Interviewer: What is the target?

Designer: A resolvase HTH domain-containing protein from Acinetobacter, or possibly one domain of it. The binder is a nanobody.

Interviewer: These are the starting sequences, each numbered sequentially.

Target: MSGQPVPLEKLFKQMAETMQAEQNKFDQAVYQSASPTQKKRMLQNCYDNGIKVPDISKKTGVPESTIYSKIKTRGKK

Nanobody: QVQLVESGGGLVQAGGSLRLSCAASGRDISNYMMGWFRQAPGKEREFVAAIDDVDGDTYYADSVKGRFTISRDNAKNTVYLQMNSLKPEDTAVYYCAARPTFSVYESESSYVYWGQGTQVTVSS

Here is the predicted structure of the unmutated complex.
């Protein structure tokens, strides 16, 4: 009698969250394995391509303050 | 869609070598960052190696540096992992993975595509 469609929508949402978590793990592993020069280049490329620093932090697992210390920004700093 | 099929696993004595292959289909891998991960029983999947789609830069976990080499042959749509000086702790299921380049902002899927895995067993 509980013929409500809610379980299917919840399943799709859970799948999307799982896929995002796997993407982050992949990206973090690559970043962590990179040399210091590669790390700086990877962060700078993300920034130059318009990815916001909070999103770079999520992709790499690197704190925002550390990202700001490693890249050249277009604003004050 | 990208489909990945690993091959080349097996049983080998410590100190030996194996070469894993990852054949891709469905899409041209020249625009993908390709990687190898491994998982031993009871452990989390761990990163082994990756090769990027732009300059061919390679990345290795510390535990395999100097012993493993990742390479790609875009004409054959295939990625390889050459494993030398194998140790018992290298025993695991090895998975090929594909991810669109992550420094680009955009749109298309950010999917990680995984193969089914190939078993590597290193006996002492």
């Amino acid at each position: 009698m509980s013929g409500q469609p809610v379980p299917l929508e919840k399943l799709f949402k859970q799948m999307a969250e799982t896929m995002q978590a796997e993407q982050n793990k992949f990206d973090q592993a690559v970043y962590q394995s990179a040399s210091p020069t590669q790390k700086k280049r990877m962060l700078q490329n993300c920034y130059d391509n318009g990815i916001k620093v909070p999103d770079i932090s999520k992709k790499t697992g690197v704190p925002e303050s550390t990202i700001y210390s490693k890249i050249k920004t277009r604003g004050k700093k | 869609q990208v489909q990945l099929v690993e091959s080349g696993g097996g049983l080998v004595q410590a100190g030996g070598s194996l070469r894993l292959s990852c054949a891709a289909s469905g899409r041209d891998i020249s625009n993908y960052m390709m990687g190898w991960f491994r998982q031993a029983p009871g452990k989390e999947r761990e990163f082994v190696a990756a090769i990027d789609d732009v300059d061919g830069d390679t990345y290795y976990a510390d535990s395999v540096k100097g012993r493993f080499t990742i390479s790609r042959d875009n004409a054959k749509n295939t990625v390889y992992l050459q494993m030398n000086s194998l140790k018992p702790e290298d025993t695991a299921v090895y998975y090929c993975a594909a991810r669109p380049t992550f420094s680009v902002y955009e749109s298309e899927s950010s999917y990680v595509y995984w193969g089914q895995g190939t078993q590597v067993t290193v006996s002492s």

Where is the site?

Designer: It is mostly helical, running from target Met19 through Phe26 and Val30 to Met42, Cys46 and Lys59. The nanobody meets it with its CDR loops and some framework residues. All structures and binding outcomes here are computed, not measured.

Interviewer: Compared with the start, does Tyr59Glu improve binding?

Designer: No, predicted binding declines sharply. In CDR2, Tyr59 rests against target Val30, Ala34, Gln38 and Met42, while the variant has no reliable placement. A charged carboxylate probably suits this largely nonpolar patch poorly.

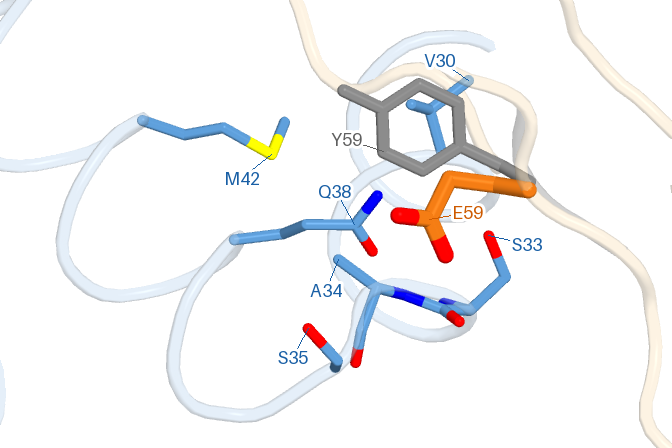
Tyr59Glu overlaid on the earlier pose near Val30, Ala34 and Met42, with the old side chain gray, the new one orange and target residues blue. Here and below, any dashes link polar atoms that lie close in one sampled model; the description keeps to bonds found in a majority of the models.

Interviewer: Is Phe102Asp likely to strengthen binding?

Designer: No, it probably weakens it greatly. This CDR3 ring lies against target Asp27, Met42, Cys46 and Lys59, and its backbone hydrogen-bonds to Lys59. With aspartate, no convincing pose emerges, plausibly because it removes nonpolar bulk and brings negative charge near Asp27.

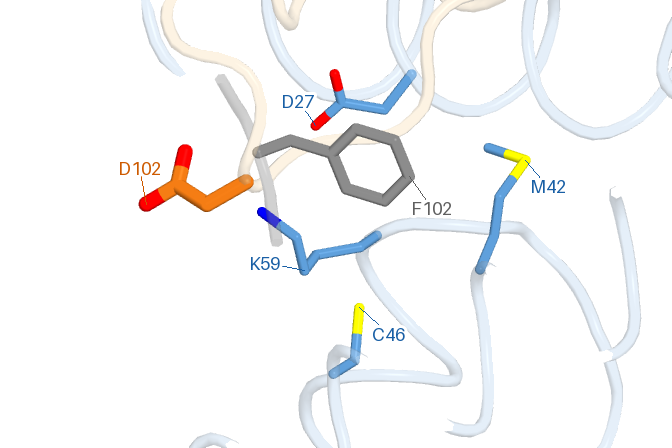
Phe102Asp overlaid on the earlier pose, near target Asp27, Met42, Cys46 and Lys59.

Interviewer: With Ala50Glu/Ser110Asn/Tyr111Met, should we expect improvement?

Designer: No, expect a steep decline. Ala50 grazes target Val30, Ser110 makes a backbone hydrogen bond to target Gln23, and Tyr111 contacts target Met19. The variant's placement is uncertain. Glutamate beside valine looks awkward, but the trial isolates no cause.

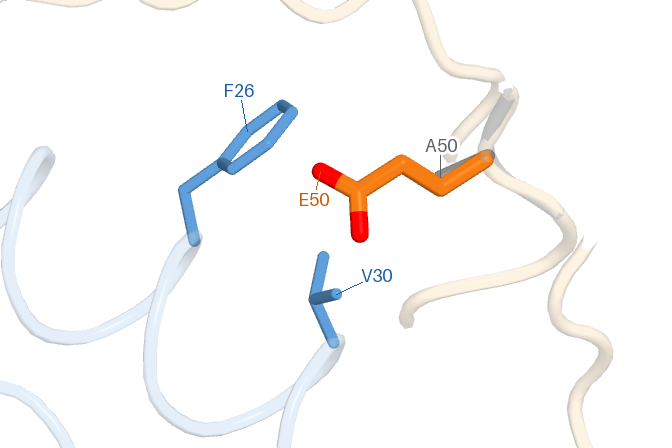
Ala50Glu overlaid on the earlier pose, near target Phe26 and Val30.

Interviewer: Does the Thr58His version bind better?

Designer: No, predicted binding is on a par. Either CDR2 side chain only brushes target Gln38, so little seems at stake, although binder Phe102 gains contact with target Thr60. The starting design stays.

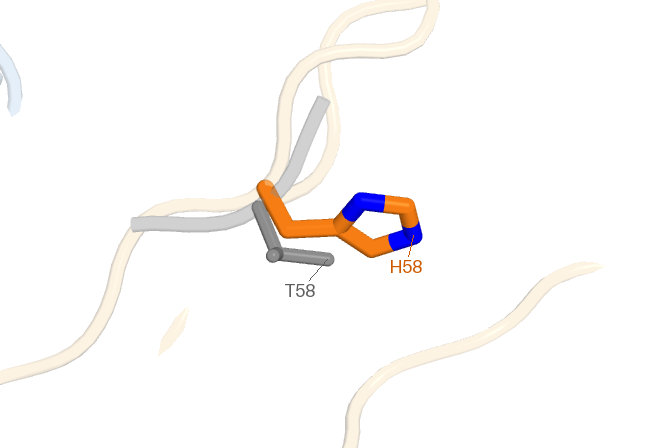
Thr58His, with no target residue close enough to draw.

Interviewer: Is Thr101Ser likely to strengthen binding?

Designer: Yes, likely, and it becomes the best design so far. Neither residue holds a lasting target contact, but nearby binder Arg99 now packs against target Asp27, already its salt-bridge partner. Removing a methyl group may let CDR3 settle differently.

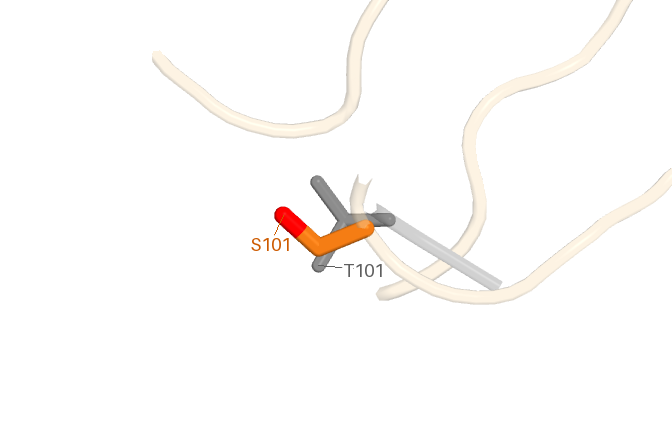
Thr101Ser, with no target residue within drawing range.

Interviewer: If we add Val104Leu, should the binder improve?

Designer: No, expect no meaningful change. Valine skims target Asn49 and Ile51, and leucine skims only Ile51. The longer CDR3 side chain apparently finds nothing to fill, and is not kept.

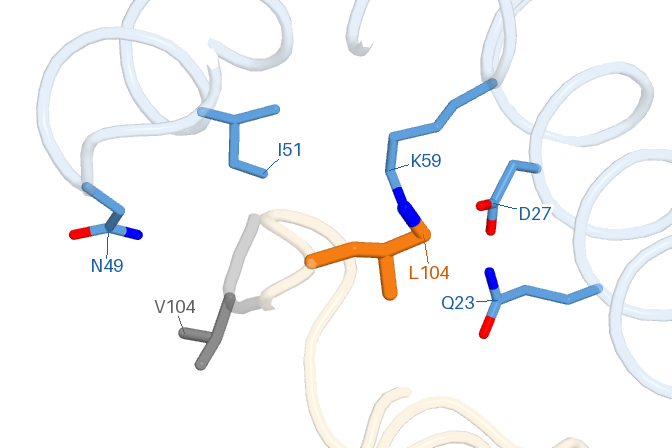
Val104Leu, with target residues including Asn49 and Ile51.

Interviewer: Against the best design so far, does Arg99Lys improve binding?

Designer: No, predicted binding falls steeply. Arg99 in CDR3 lies against target Phe26 and forms a salt bridge with Asp27, close to the like-charged Lys59. Lysine retains the charge, yet gives no dependable pose. Arginine's broader tip may matter in this particular loop sequence.

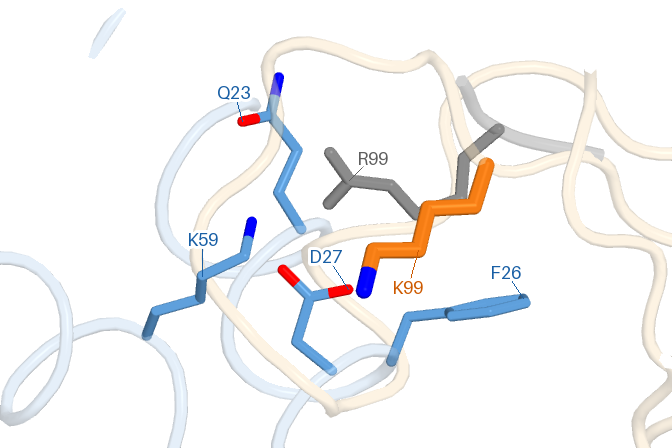
Arg99Lys overlaid on the earlier pose, near target Gln23, Phe26, Asp27 and Lys59.

Interviewer: Is Ser103Val/Tyr105Pro/Tyr111Arg likely to strengthen binding?

Designer: Yes, likely, and all three CDR3 substitutions carry forward. Ser103 touches target Asn45 and Cys46, with a backbone hydrogen bond to Asn49; valine instead packs against both asparagines. Proline keeps tyrosine's contact with target Ile51. Arg111 only grazes target Gln23 here, whereas tyrosine contacts Met19. Binder Asp55 also gains a hydrogen bond to target Asn45. Valine and proline may stiffen the loop, but no substitution can take individual credit.

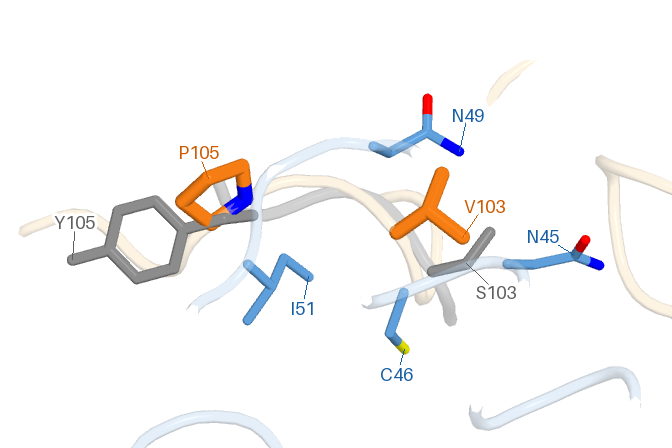
Ser103Val and Tyr105Pro, near target Asn45, Cys46, Asn49 and Ile51.

Interviewer: If we introduce Arg99Lys on this background, should we expect improvement?

Designer: Yes, improvement is expected, and this is now the best design so far. Lysine preserves arginine's contacts, including the salt bridge with target Asp27, and adds packing against Gln23. The same substitution has given opposite predictions, so its fit probably depends on the surrounding CDR3.

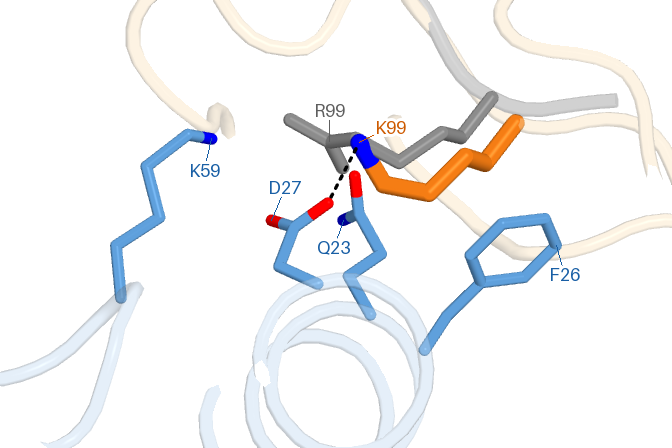
Arg99Lys, near target Gln23, Phe26, Asp27 and Lys59.

Interviewer: Does the Gly35Phe/Asp57Glu/Ser110Thr version bind better?

Designer: No, predicted binding is far weaker. Gly35 in CDR1 just reaches target Phe26, Asp57 forms a salt bridge with target Arg41, and Ser110's backbone bonds to target Gln23. The variant finds no trustworthy pose. A ring replacing glycine could crowd Phe26, though the other substitutions may contribute.

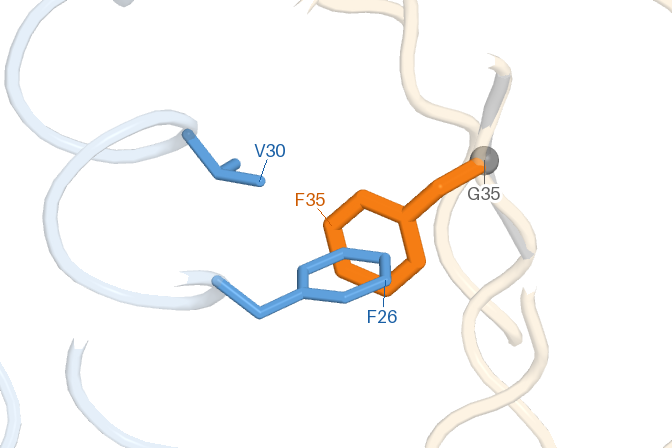
Gly35Phe overlaid on the earlier pose, near target Phe26 and Val30.

Interviewer: Is Gly35Ala likely to strengthen binding?

Designer: No, it probably weakens it. Alanine turns glycine's glancing touch on target Phe26 into real packing, so the contacts alone don't explain the decline. Even a methyl group may take space that the ring needs.

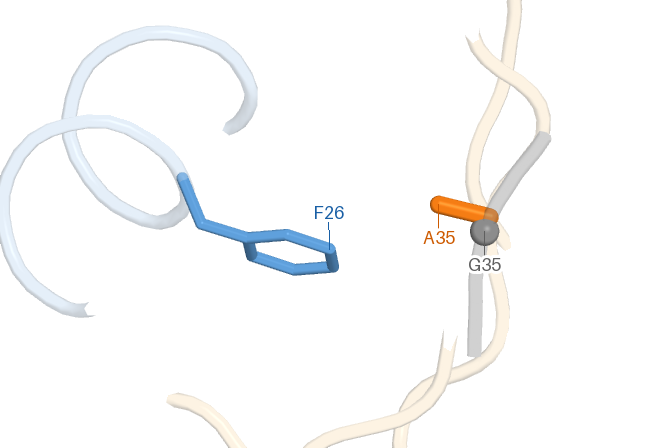
Gly35Ala beside target Phe26.

Interviewer: With Gly35Gln, should we expect improvement?

Designer: No, expect a large decline. The pose shifts, leaving glutamine grazing target Val30. Binder Met33 loses target Phe26, Tyr59 loses Val30, and Asp55 loses its bond to Asn45. New contacts, including binder Glu44 with target Lys25 and binder Arg45 with Phe26, apparently don't compensate. Again, space seems limiting.

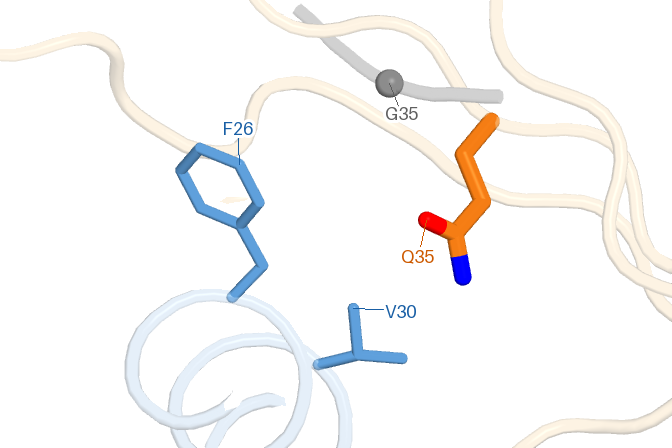
Gly35Gln near target Phe26 and Val30.

Interviewer: Does Arg111Trp improve binding?

Designer: No, predicted binding drops sharply. In the best design so far, Arg111 rests on target Met19. Tryptophan instead packs against Gln23 and Phe26 and hydrogen-bonds to Gln23 and Asp27. Despite further gains elsewhere, binder Met33 and Ala97 lose Phe26, and Phe47 loses target Ser33. The bulky ring seems to disrupt established packing.

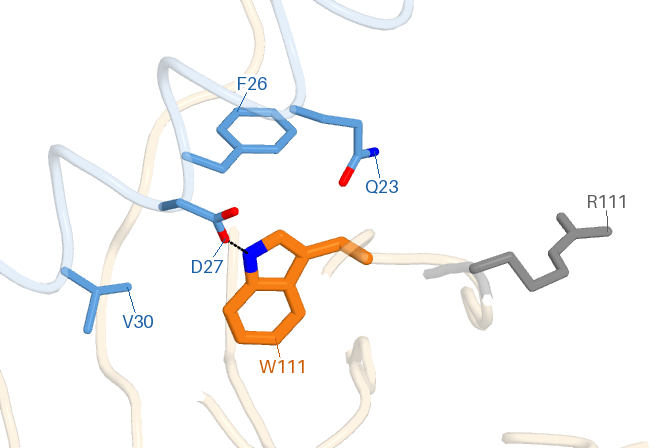
Arg111Trp, with the old binder overlaid on the new pose, near target Gln23, Phe26 and Asp27.

Interviewer: Is Ala97Val likely to strengthen binding?

Designer: No, it probably weakens it greatly. Both residues contact target Phe26 from the base of CDR3, but with valine, binder Phe47 loses target Ser33 and Asp55 loses its bond to Asn45. Branching may wedge the surfaces apart.

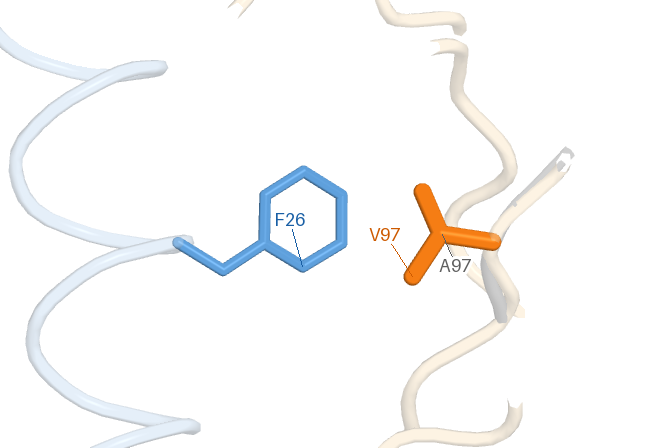
Ala97Val beside target Phe26.

Interviewer: If we introduce Ala50Glu/Phe102Asn/Glu106Ser, should the binder improve?

Designer: No, expect a severe decline, with no credible pose. Glutamate adds charge near target Phe26 and Val30, asparagine removes the ring lying against target Met42 and Cys46, and serine cannot keep Glu106's salt bridge with target Lys59. Any of these could outweigh removing Glu106's repulsion from target Asp27.

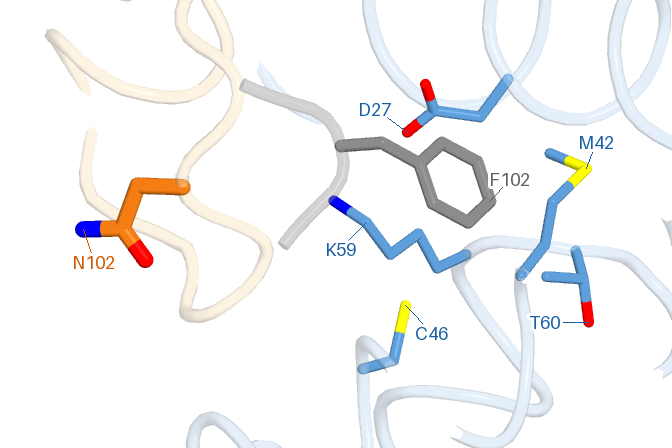
Phe102Asn overlaid on the earlier pose, near target Asp27, Met42, Cys46 and Lys59.

Interviewer: Does the Val112Pro version bind better?

Designer: No, predicted binding declines. Late in CDR3, valine contacts target Glu22, Gln23 and Phe26, and proline loses Glu22. Binder Ser110 loses its backbone bond to Gln23, and Arg111 moves from Met19 to Gln23. Although binder Ala50 gains packing on Val30, proline probably distorts this stretch.

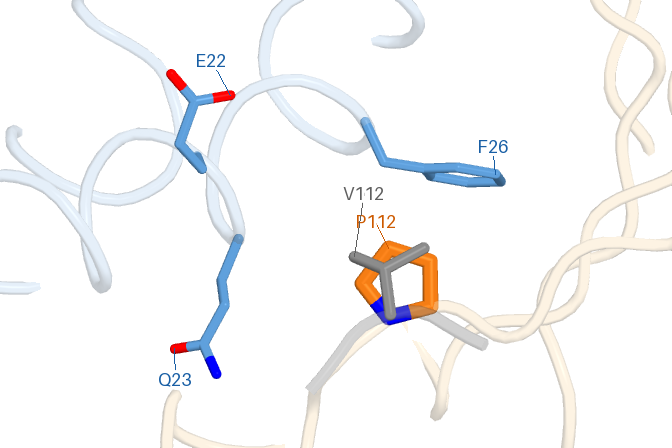
Val112Pro near target Glu22, Gln23 and Phe26.

Interviewer: Is Ser109Val likely to strengthen binding?

Designer: No, it is probably neutral, and is not kept. Neither CDR3 residue consistently touches the target. Binder Val103 loses a contact with target Cys46, at little apparent cost.

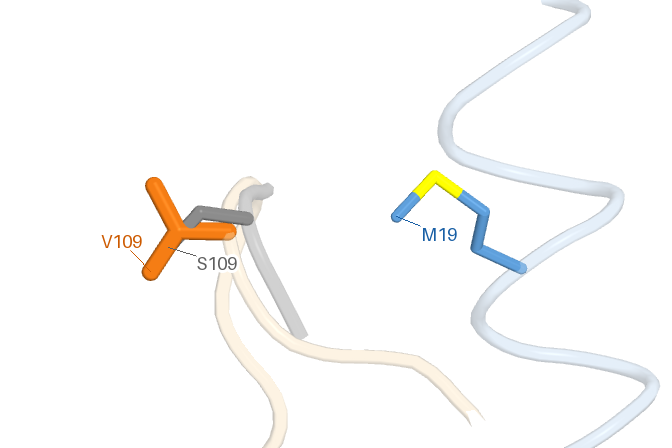
Ser109Val with target Met19.

Interviewer: With Gly35Arg/Asp57Leu/Phe102Leu, should we expect improvement?

Designer: No, expect a large decline, with the placement unresolved. Arginine adds bulk by target Phe26, Leu57 cannot form aspartate's salt bridge with target Arg41, and Leu102 offers target Met42 and Cys46 less surface than phenylalanine. Their effects cannot be separated.

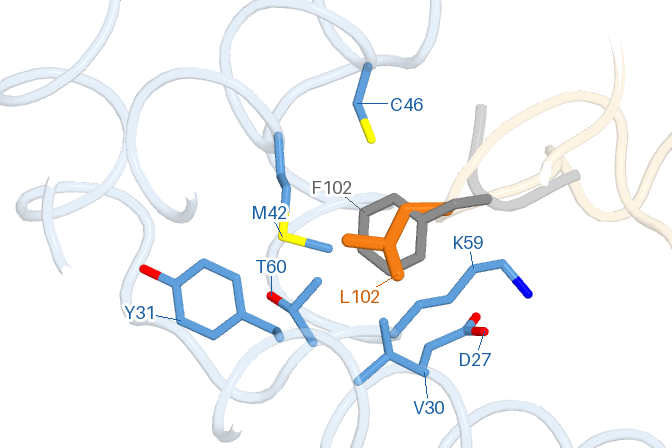
Phe102Leu near target Asp27, Met42, Cys46 and Lys59.

Interviewer: Compared with the best design so far, does Val112Gln improve binding?

Designer: No, predicted binding declines. Glutamine keeps valine's contact with target Gln23 but loses Glu22 and Phe26. A compact, nonpolar side chain seems better suited to the aromatic ring.

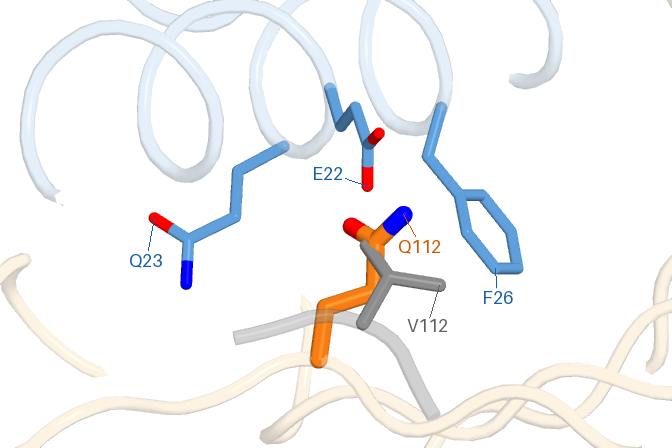
Val112Gln near target Glu22, Gln23 and Phe26.

Interviewer: Which design is best overall?

Designer: The one carrying Arg99Lys/Thr101Ser/Ser103Val/Tyr105Pro/Tyr111Arg, all in CDR3. It is predicted to bind far better than the start, though its modelled interface is only moderately certain.

Final sequence: QVQLVESGGGLVQAGGSLRLSCAASGRDISNYMMGWFRQAPGKEREFVAAIDDVDGDTYYADSVKGRFTISRDNAKNTVYLQMNSLKPEDTAVYYCAAKPSFVVPESESSRVYWGQGTQVTVSS

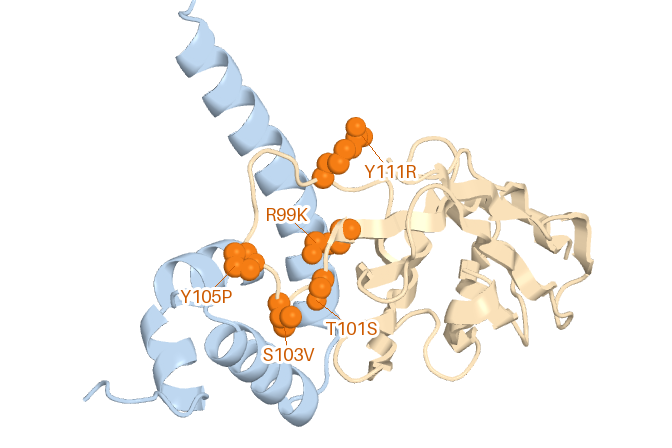
The final complex, with the target pale blue, the binder pale orange and side chains that differ from the start as orange spheres.

Interviewer: What does this target want from a binder?

Designer: The predictions favor a snug, largely nonpolar pocket for target Phe26, built from binder Met33, Phe37 and Val112, with Gly35 and Ala97 kept small. They also favor aromatic coverage: Phe47 and Tyr59 around target Val30, and Phe102 against Met42 and Cys46. Val103 and Pro105 extend the packing toward target Asn49 and Ile51.

Among polar contacts, the favored design pairs a positive residue at 99 with target Asp27, with lysine preferred only in the remodelled loop. Binder Asp55 and Asp57 meet target Arg41, Glu106 meets Lys59, and Ser110's backbone bonds to Gln23.

The predictions argue against extra bulk at binder positions 35 and 97, tryptophan at 111, acids at 59 or 102, and proline or glutamine at 112. A new contact is favored only when the packing around it holds up.